# An antibody Fv against a beta-ketoacyl synthase

The surface our binder covers is mostly beta strand, with a threonine-bearing loop alongside, and it mixes charged side chains with hydrophobic ones. It belongs to a beta-ketoacyl synthase from Cutibacterium avidum, of which this sequence may be one domain.

The target: MVMTVRARGSKASWKVLAGDQIIGRLDRWITARGMRFYSAIAYHPTTGTPIRLEASSDMSERIELILRAWHDPESYTPHSPW

The starting antibody Fv: VH: EVKLQQSGAELVKPGASVKLSCTASGFTSTQSFEHWVKQRPGQGLEWIGRIYLGNGNIKYDPKFQGKATITVDMYSNIAYLRLTSLTSEDTAVYYCGRQDLVDDDFLWGAGTTVTVSS VL: DIELTQSPSSVPVTLGESVSISCRSSTSDPLLASNRFIYWFLQRPGQSPQLLIYYDSNRASGVSDRFSGSGSGTDFTLRISRVEAGDFGVYYCLQDSVTPHTFGSGTKLEIK

Backbone model:
């Protein structure tokens, strides 16, 4: 699958697209010590609700995680564990 | 280009029901939410609920559970809001909104005025 | 439920001035992206609301760069530089993070 990532409105926020479908979003965060982290959400393919994903310093890993969640949303959809 | 056309003003009696419509034209994406919003005279905006056009999943604010019912006719692309057991507290303008996840657009209808009067 | 409190509730402004409007969430989502789910709308007198800012800081198509959004934690701000006549009305924030989605209490921008 060819994935297109584009920044919109700011240099710290991106849509993640698969063809004409949006599958997720990324935001860049800068910590107090200047470190870069990427927070990610994947859209649920049938409900459109955001699935919040773990942040990482590796943008490419976040894009791949978004794609995995798009294809297997139930593994990434939070449940009430307790 | 998407346009939202809402049904005309309603004058209704207490205890009655009303069904409002919101027709989308020019729409092509199912990665959209259709929202309903209430605004009483001189007051702020209150979110009622929304439906995801991809599969018909609906969420309501608990305050509107039992008062409001959201439906969509997927063939005609018309969203509906049904309000039941009307009281003077339901007198308001009701807006539909269309949130497109792909284009990041959030379009509003012109609103439908519902007046509940004895 | 997330409550959004806007301040000030009303602000008189002279044309050409800059103004900031605050939207504060009652709780914080522990995820890093909590502030990205804020919309800003303007409702001019007698009109339906109009989208200004989506996802915290992104301007909607056709919206002047005089409008900017920002946020940190539970605090979100809309800044309007060089206020023009068309900017008067009521500004609302909306959180799109969790259901029920909630609007802020509103901030009325008035001519001084």
């Amino acid at each position: 699958m060819v994935m297109t990532v584009r920044a919109r409105g700011s240099k710290a926020s991106w849509k993640v697209l698969a063809g004409d479908q949006i599958i997720g979003r990324l935001d860049r965060w800068i910590t107090a010590r200047g470190m870069r982290f990427y927070s990610a959400i994947a859209y649920h393919p049938t409900t459109g609700t955001p699935i919040r994903l773990e942040a990482s310093s590796d943008m490419s890993e976040r894009i791949e995680l978004i794609l995995r969640a798009w294809h297997d949303p139930e593994s990434y959809t939070p449940h009430s564990p307790w | 280009e998407v346009k939202l056309q809402q049904s005309g003003a309603e004058l209704v009696k207490p205890g009655a029901s009303v069904k409002l419509s919101c027709t989308a034209s020019g729409f092509t994406s199912t990665q959209s939410f259709e929202h309903w919003v209430k605004q009483r005279p001189g007051q702020g905006l209150e979110w009622i609920g929304r439906i995801y056009l991809g599969n018909g999943n609906i969420k309501y604010d608990p305050k509107f559970q039992g008062k409001a019912t959201i439906t969509v006719d997927m063939y005609s692309n018309i969203a509906y809001l049904r309000l039941t057991s009307l009281t003077s507290e339901d007198t308001a303008v009701y807006y539909c909104g269309r949130q497109d996840l792909v284009d990041d657009d959030f379009l509003w209808g012109a609103g439908t005025t519902v007046t509940v009067s004895s | 439920d997330i409550e959004l409190t806007q301040s000030p509730s009303s602000v008189p402004v002279t044309l050409g001035e800059s103004v900031s409007i605050s939207c504060r969430s009652s709780t914080s989502d522990p995820l890093l992206a909590s502030n990205r789910f804020i919309y800003w709308f303007l409702q001019r007198p007698g009109q339906s609301p109009q989208l200004l800012i989506y996802y915290d800081s992104n301007r909607a198509s056709g919206v002047s760069d005089r409008f900017s959004g920002s946020g940190s934690g539970t605090d979100f701000t809309l800044r309007i530089s060089r206020v023009e006549a068309g900017d008067f009305g009521v500004y609302y924030c909306l959180q799109d993070s969790v259901t029920p989605h909630t609007f802020g209490s509103g901030t009325k921008l008035e001519i001084k």

Numbering runs sequentially along each chain. Every structure and outcome here is computed, not measured in an assay.

At the start, the heavy chain meets target Lys15, Gln21, Ile22 and the stretch from Thr46 to Gly48. The light chain meets target Asp27, Pro50 and Arg52, and both reach Arg25 and Tyr43. Each step changes the best design so far, the working design, and is compared with it.

## The edges of the footprint

We begin with light-chain Ser34Arg, which is predicted to weaken binding. The serine, in CDR-L1, has no steady target contact, and with arginine the model cannot place the binder reliably. The contacts do not say why.

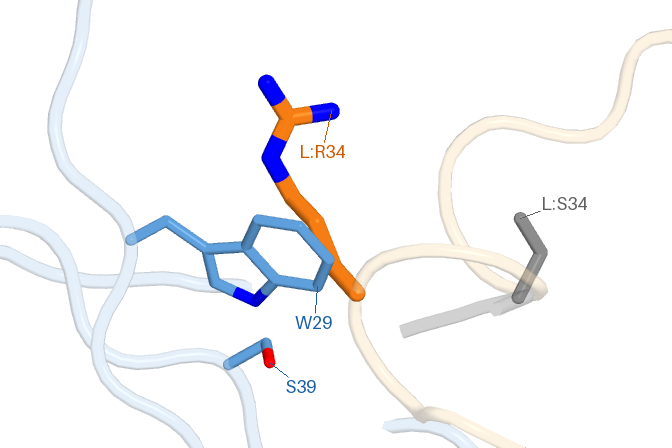
Light-chain Ser34Arg laid onto the earlier pose near target Trp29 and Ser39, with the old side chain gray, the new one orange and target residues blue. The close-ups each come from a single predicted structure, whose polar contacts are dashed; the text goes by what most predictions agree on, which may be fewer bonds.

As a result of heavy-chain Gln31Val, predicted affinity is lost. This CDR-H1 glutamine rests against target Gln21 and hydrogen-bonds to the backbone of target Ile22. Valine is shorter and has no polar tip, which may be why the pose becomes uncertain.

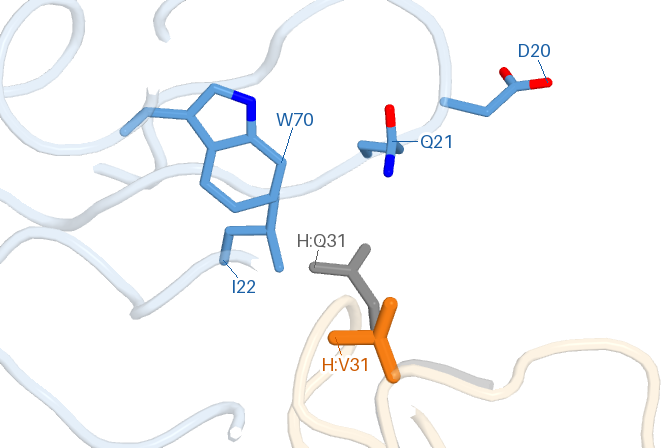
Heavy-chain Gln31Val laid onto the earlier pose, with target Asp20, Gln21, Ile22 and Trp70.

Next, heavy-chain Phe33Asn + Tyr52Asn + Asn57Asp with light-chain Leu32Ser weakens modelled binding and leaves no dependable pose. Heavy-chain Phe33 covers target Gly48, and Tyr52 lies along target Thr46 to Gly48; the other two positions have no steady contact. Small amides probably replace those broad rings poorly, though we cannot separate the four changes.

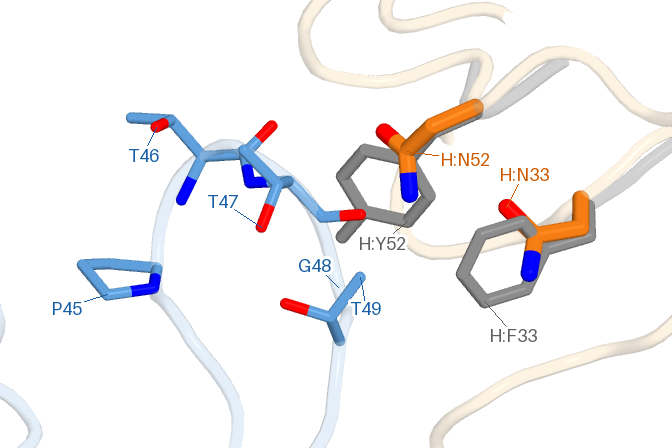
Heavy-chain Tyr52Asn and Phe33Asn laid onto the earlier pose, with target Pro45 through Thr49.

## The charged strands

In our computations, heavy-chain Asp104Ile with light-chain Phe37Gly + Tyr54Arg + Tyr55Asp is predicted to weaken binding. Heavy-chain Asp104, in CDR-H3, forms salt bridges with target Lys15 and Arg25. Light-chain Phe37 covers target Pro50, Tyr55 leans on target Arg25 and hydrogen-bonds to target Tyr43, and Tyr54 has no steady partner. With a charge and three rings gone, no reliable pose emerges, and the cause is open.

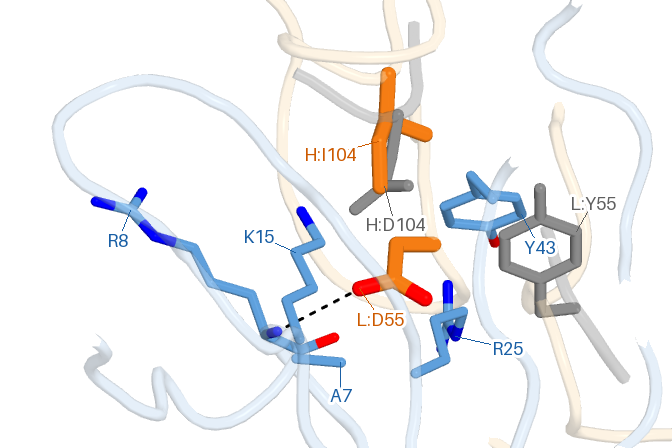
Heavy-chain Asp104Ile and light-chain Tyr55Asp, with target Ala7, Arg8, Lys15, Arg25 and Tyr43.

With light-chain Leu31Ile, computed affinity falls. The CDR-L1 leucine lies against target Arg52. Isoleucine is just as hydrophobic but branches nearer the backbone, so the now uncertain pose may reflect a poorer fit in this arrangement.

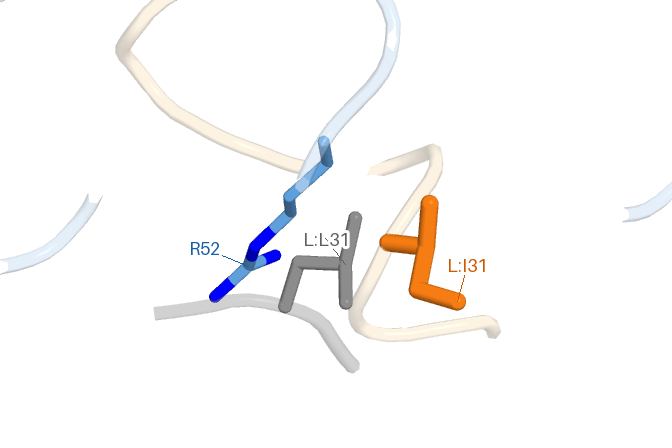
Light-chain Leu31Ile beside target Arg52.

Heavy-chain Asp104Met with light-chain Leu31Tyr + Phe37Pro + Tyr55Asn weakens predicted binding. All four original residues touch the target: the aspartate at Lys15 and Arg25, the others at Arg52, Pro50, Arg25 and Tyr43. The variant finds no settled position, and any of the changes could be responsible. Our working design is still the starting one.

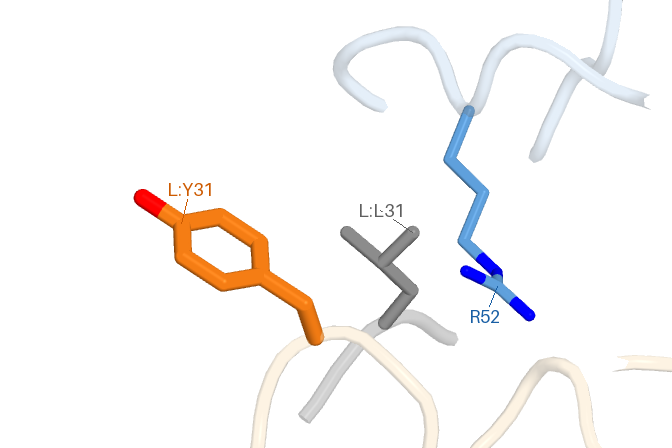
Light-chain Leu31Tyr laid onto the earlier pose, beside target Arg52.

## CDR-H2 and CDR-L1

Heavy-chain Gly54Arg is predicted to strengthen binding greatly. The CDR-H2 glycine has no steady contact, whereas arginine hydrogen-bonds to target Gln21 and the backbone of target Pro45, and lies against target Trp70. Heavy-chain Asn57 also settles onto target Thr47. A long side chain with several hydrogen-bond donors apparently suits this gap, and we carry it forward.

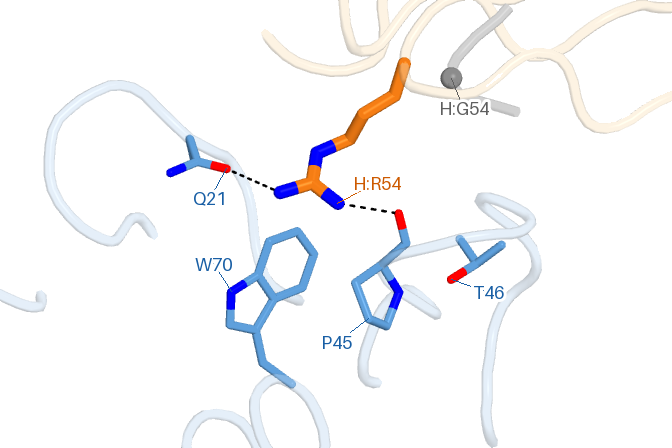
Heavy-chain Gly54Arg, with target Gln21, Pro45, Thr46 and Trp70.

As a result of heavy-chain Arg50Asn with light-chain Ser34Arg + Ser97Gly, predicted affinity is gained. Heavy-chain position 50 gives up a glancing contact with target Thr47 and Thr49, while light-chain position 97, in CDR-L3, only brushes the target before and after. The pose shifts: light-chain Arg34 and Arg36 now bond through their backbones to target Arg52, and Asn35 bonds to the backbone of target Pro50 and Arg52. Heavy-chain packing against target Trp70, Thr46 and Thr47 is partly given up.

All three changes enter the working design. Notice that Ser34Arg alone lowered predicted binding at the start, so its effect may depend on its surroundings.

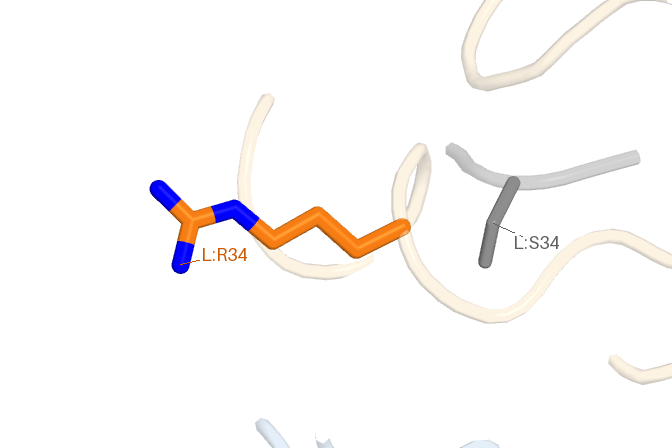
Light-chain Ser34Arg, with the old binder laid onto the new pose and no target residue near enough to draw.

Then heavy-chain Asn50Arg + Tyr52Phe with light-chain Arg36Gly + Phe37Val sharply weakens modelled binding. The restored heavy-chain arginine hydrogen-bonds to target Thr49, and both heavy-chain Phe52 and light-chain Gly36 keep their predecessors' contacts. But light-chain Phe37 now spans target Ile41, Pro50 and Arg52, and valine reaches only the last. Three other light-chain residues also lose contacts with target Pro50. Despite some new heavy-chain contacts, the missing ring is a plausible cause, though this step does not isolate it.

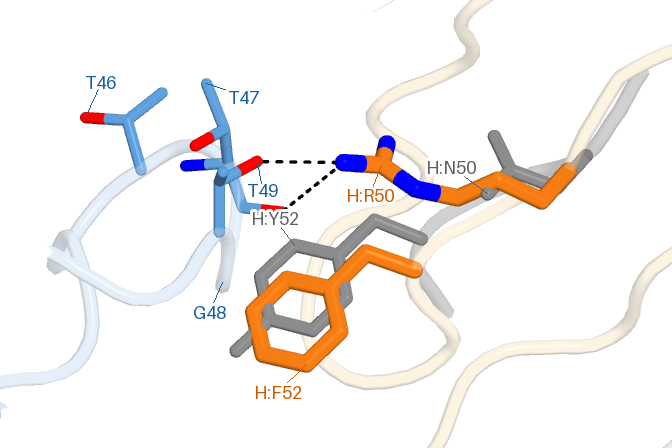
Heavy-chain Tyr52Phe and Asn50Arg, with target Thr46 through Thr49.

Heavy-chain Gln31Ile with light-chain Arg34Ser + Ser57Thr is predicted to weaken binding substantially. The isoleucine merely grazes target Gln21 and Ile22, without glutamine's hydrogen bond. Light-chain Ser34 loses the backbone bond to target Arg52, and position 57 stays out of contact. The pose shifts, and light-chain Tyr55 loses its bond to target Tyr43. The blame cannot be divided, but the heavy-chain change echoes Gln31Val.

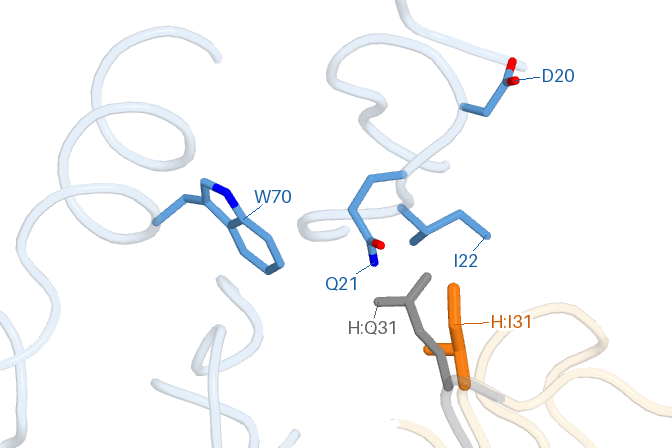
Heavy-chain Gln31Ile, with target Asp20, Gln21, Ile22 and Trp70.

## Around target Tyr43 and Pro50

With heavy-chain Leu101Glu, much predicted affinity is lost. This CDR-H3 leucine sits against target Tyr43, and glutamate leaves the binder without a reliable pose. Burying a charge where hydrocarbon met an aromatic ring is a likely reason.

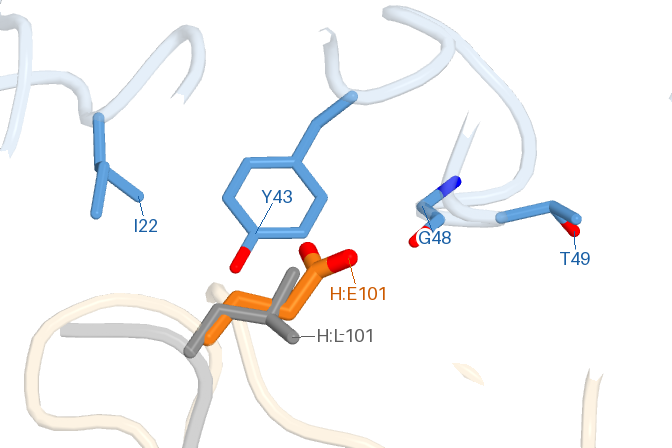
Heavy-chain Leu101Glu laid onto the earlier pose, with target Ile22, Tyr43, Gly48 and Thr49.

Heavy-chain Asp104Asn with light-chain Leu31Ile + Tyr55Phe greatly weakens computed binding. These look conservative, yet the pose becomes doubtful. Asparagine lacks the charge that pairs with target Lys15 and Arg25. Light-chain Tyr55 lies across target Arg25, Ile41, Tyr43 and Pro50, and phenylalanine lacks its hydroxyl for bonding to Tyr43. Light-chain Leu31 by now only brushes target Pro78.

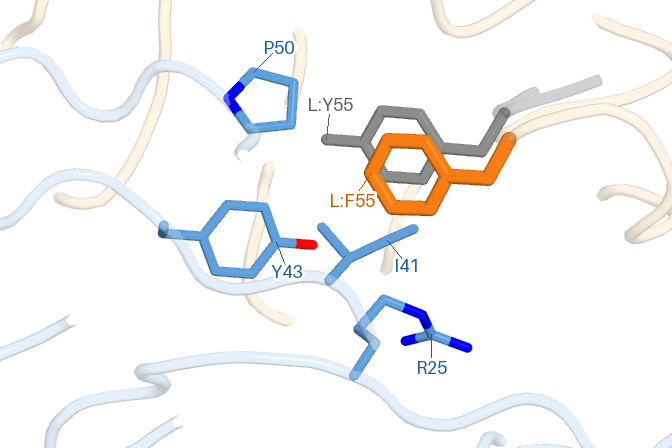
Light-chain Tyr55Phe, with target Arg25, Ile41, Tyr43 and Pro50.

Light-chain Leu31Ile alone is predicted to leave binding about unchanged. Isoleucine sits more firmly on target Pro78, without clear benefit, so leucine stays. The position has moved off target Arg52, perhaps explaining why it now tolerates this change. That points toward the other two changes in the previous step.

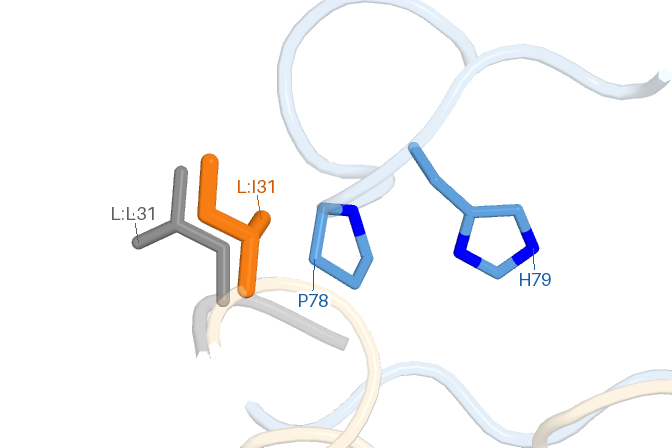
Light-chain Leu31Ile, with target Pro78 and His79.

As a result of light-chain Phe37Gln, modelled affinity drops steeply. Glutamine keeps target Ile41 but loses Pro50 and Arg52. Light-chain Arg34 and Arg36 also lose their backbone bonds to target Arg52, and Tyr55 comes off target Ile41. The ring seems both to cover a hydrophobic patch and to hold CDR-L1 in place.

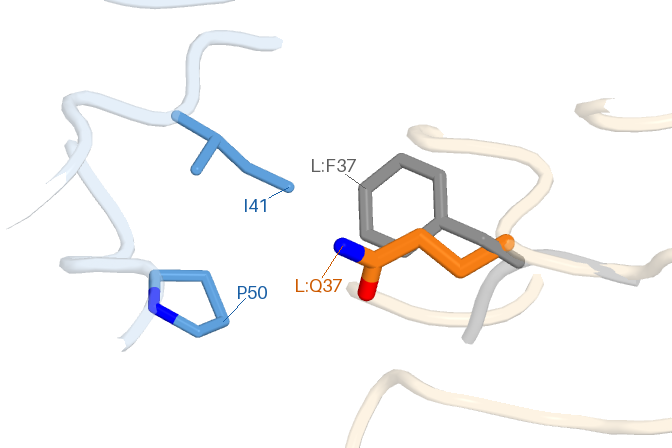
Light-chain Phe37Gln, with the old binder laid onto the new pose beside target Ile41 and Pro50.

Heavy-chain Asp104Trp with light-chain Thr27Ser + Arg36Gln + Val98Tyr strengthens predicted binding. Tryptophan trades the salt bridges for packing against target Ala7, Lys15, Ile22 and Arg25, plus a hydrogen bond to target Tyr43. Lysine and arginine have long hydrocarbon stems that can accommodate a ring. Meanwhile, heavy-chain Asp103 takes over pairing with target Lys15, and light-chain Tyr54 bonds to target Arg25.

Light-chain Tyr98 reaches target Ser80 and Pro81, where valine had no steady contact. Light-chain Gln36 keeps the backbone bond to target Arg52, position 27 remains uninvolved, and Tyr55 slips off target Pro50. We carry all four changes forward, crediting none individually.

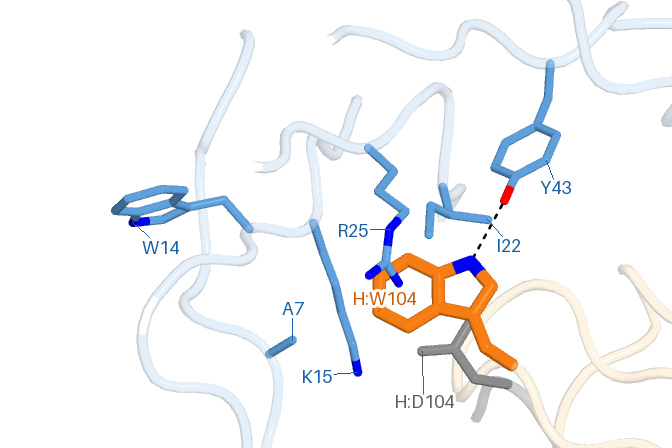
Heavy-chain Asp104Trp, with target Ala7, Trp14, Lys15, Ile22, Arg25 and Tyr43.

## The threonine loop and target Arg25

Heavy-chain Asn55Leu is predicted to leave binding much as it is. A hydrogen bond to the backbone of target Thr46 becomes packing against the same residue, while heavy-chain Val102 loses its contact with target Ile22. The exchange looks roughly even, and we keep asparagine.

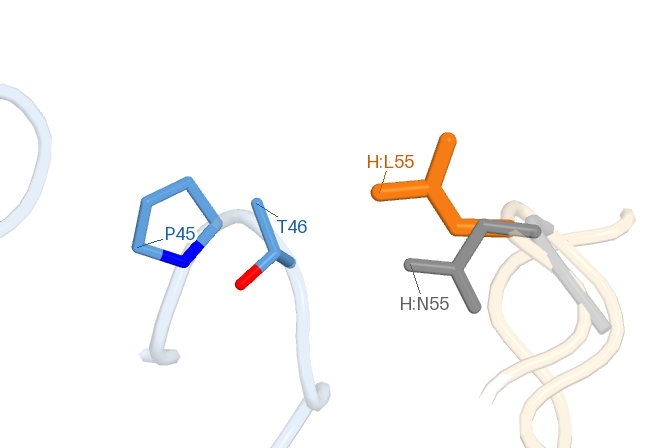
Heavy-chain Asn55Leu, with target Pro45 and Thr46.

With heavy-chain Tyr52Lys and light-chain Leu32Met + Gln36Gly, a great deal of predicted affinity is lost. The tyrosine covers target Thr46 to Gly48, the leucine touches target Pro81, and the glutamine's backbone bonds to target Arg52. No trustworthy pose remains. Flexible, charged lysine may be a poor substitute for a flat ring, but the other changes could contribute.

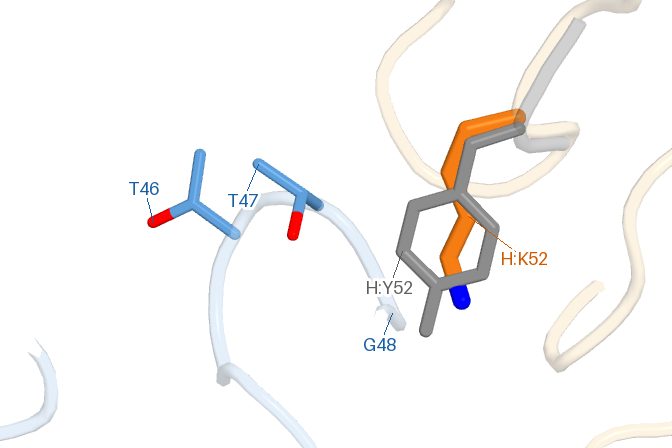
Heavy-chain Tyr52Lys laid onto the earlier pose, with target Thr46, Thr47 and Gly48.

Light-chain Tyr54Phe strongly weakens modelled binding. This framework tyrosine rests on target Arg25 and hydrogen-bonds to it; phenylalanine keeps no steady contact. The pose shifts, and although new contacts form, heavy-chain Arg54, heavy-chain Asp103 and light-chain Arg34 lose bonds to target Pro45, Lys15 and Arg52, respectively. One hydroxyl appears to help align the whole interface.

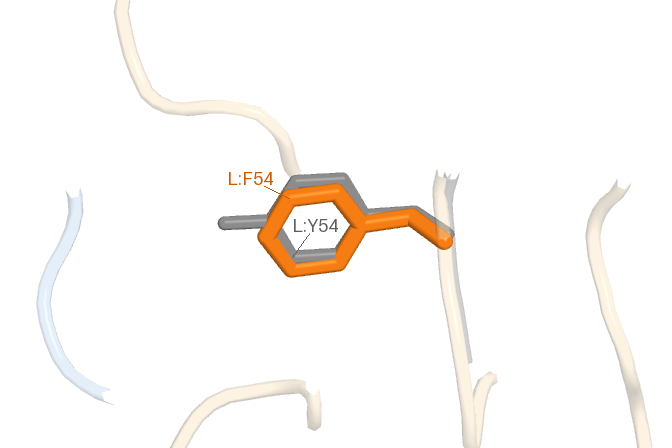
Light-chain Tyr54Phe, with the old binder laid onto the new pose and no target residue near enough to draw.

## The whole interface

The best design carries heavy-chain Arg50Asn + Gly54Arg + Asp104Trp and light-chain Thr27Ser + Ser34Arg + Arg36Gln + Ser97Gly + Val98Tyr. Its interface is modelled with confidence, and it is predicted to bind far better than the start.

Its sequence: VH: EVKLQQSGAELVKPGASVKLSCTASGFTSTQSFEHWVKQRPGQGLEWIGNIYLRNGNIKYDPKFQGKATITVDMYSNIAYLRLTSLTSEDTAVYYCGRQDLVDWDFLWGAGTTVTVSS VL: DIELTQSPSSVPVTLGESVSISCRSSSSDPLLARNQFIYWFLQRPGQSPQLLIYYDSNRASGVSDRFSGSGSGTDFTLRISRVEAGDFGVYYCLQDGYTPHTFGSGTKLEIK

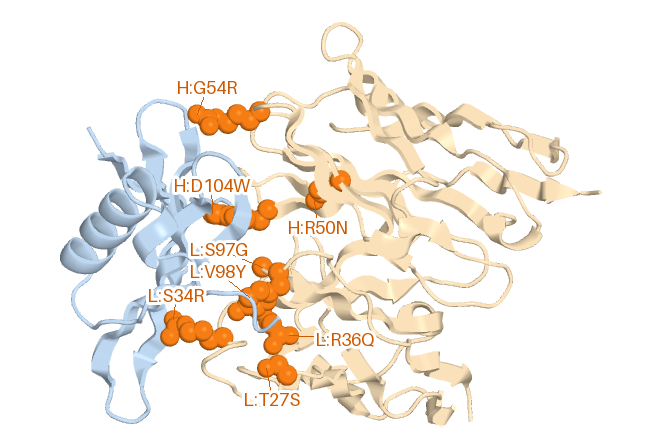
The final complex, with the target pale blue, the binder pale orange and side chains that differ from the start as orange spheres.

So what does this target want? Single changes give the clearest guidance. On the heavy chain, the predictions favor arginine at 54, reaching target Gln21 and Pro45, glutamine at 31 for the backbone of target Ile22, and hydrophobic leucine at 101 against target Tyr43. On the light chain, they favor phenylalanine at 37 over target Ile41, Pro50 and Arg52, and tyrosine at 54 for target Arg25.

From grouped changes, more tentatively, they favor rings at heavy-chain 33 and 52 along the threonine loop, and heavy-chain Trp104 with Asp103 beside it at target Lys15. They also favor light-chain Tyr55 at target Tyr43, Tyr98 at target Pro81, and a CDR-L1 backbone bonded to target Arg52. Heavy-chain 55 and, in the later pose, light-chain 31 allow some latitude.

The predictions argue against a negative charge at heavy-chain 101, a branched hydrophobe at heavy-chain 31, losing the ring at light-chain 37, and removing the hydroxyl at light-chain 54.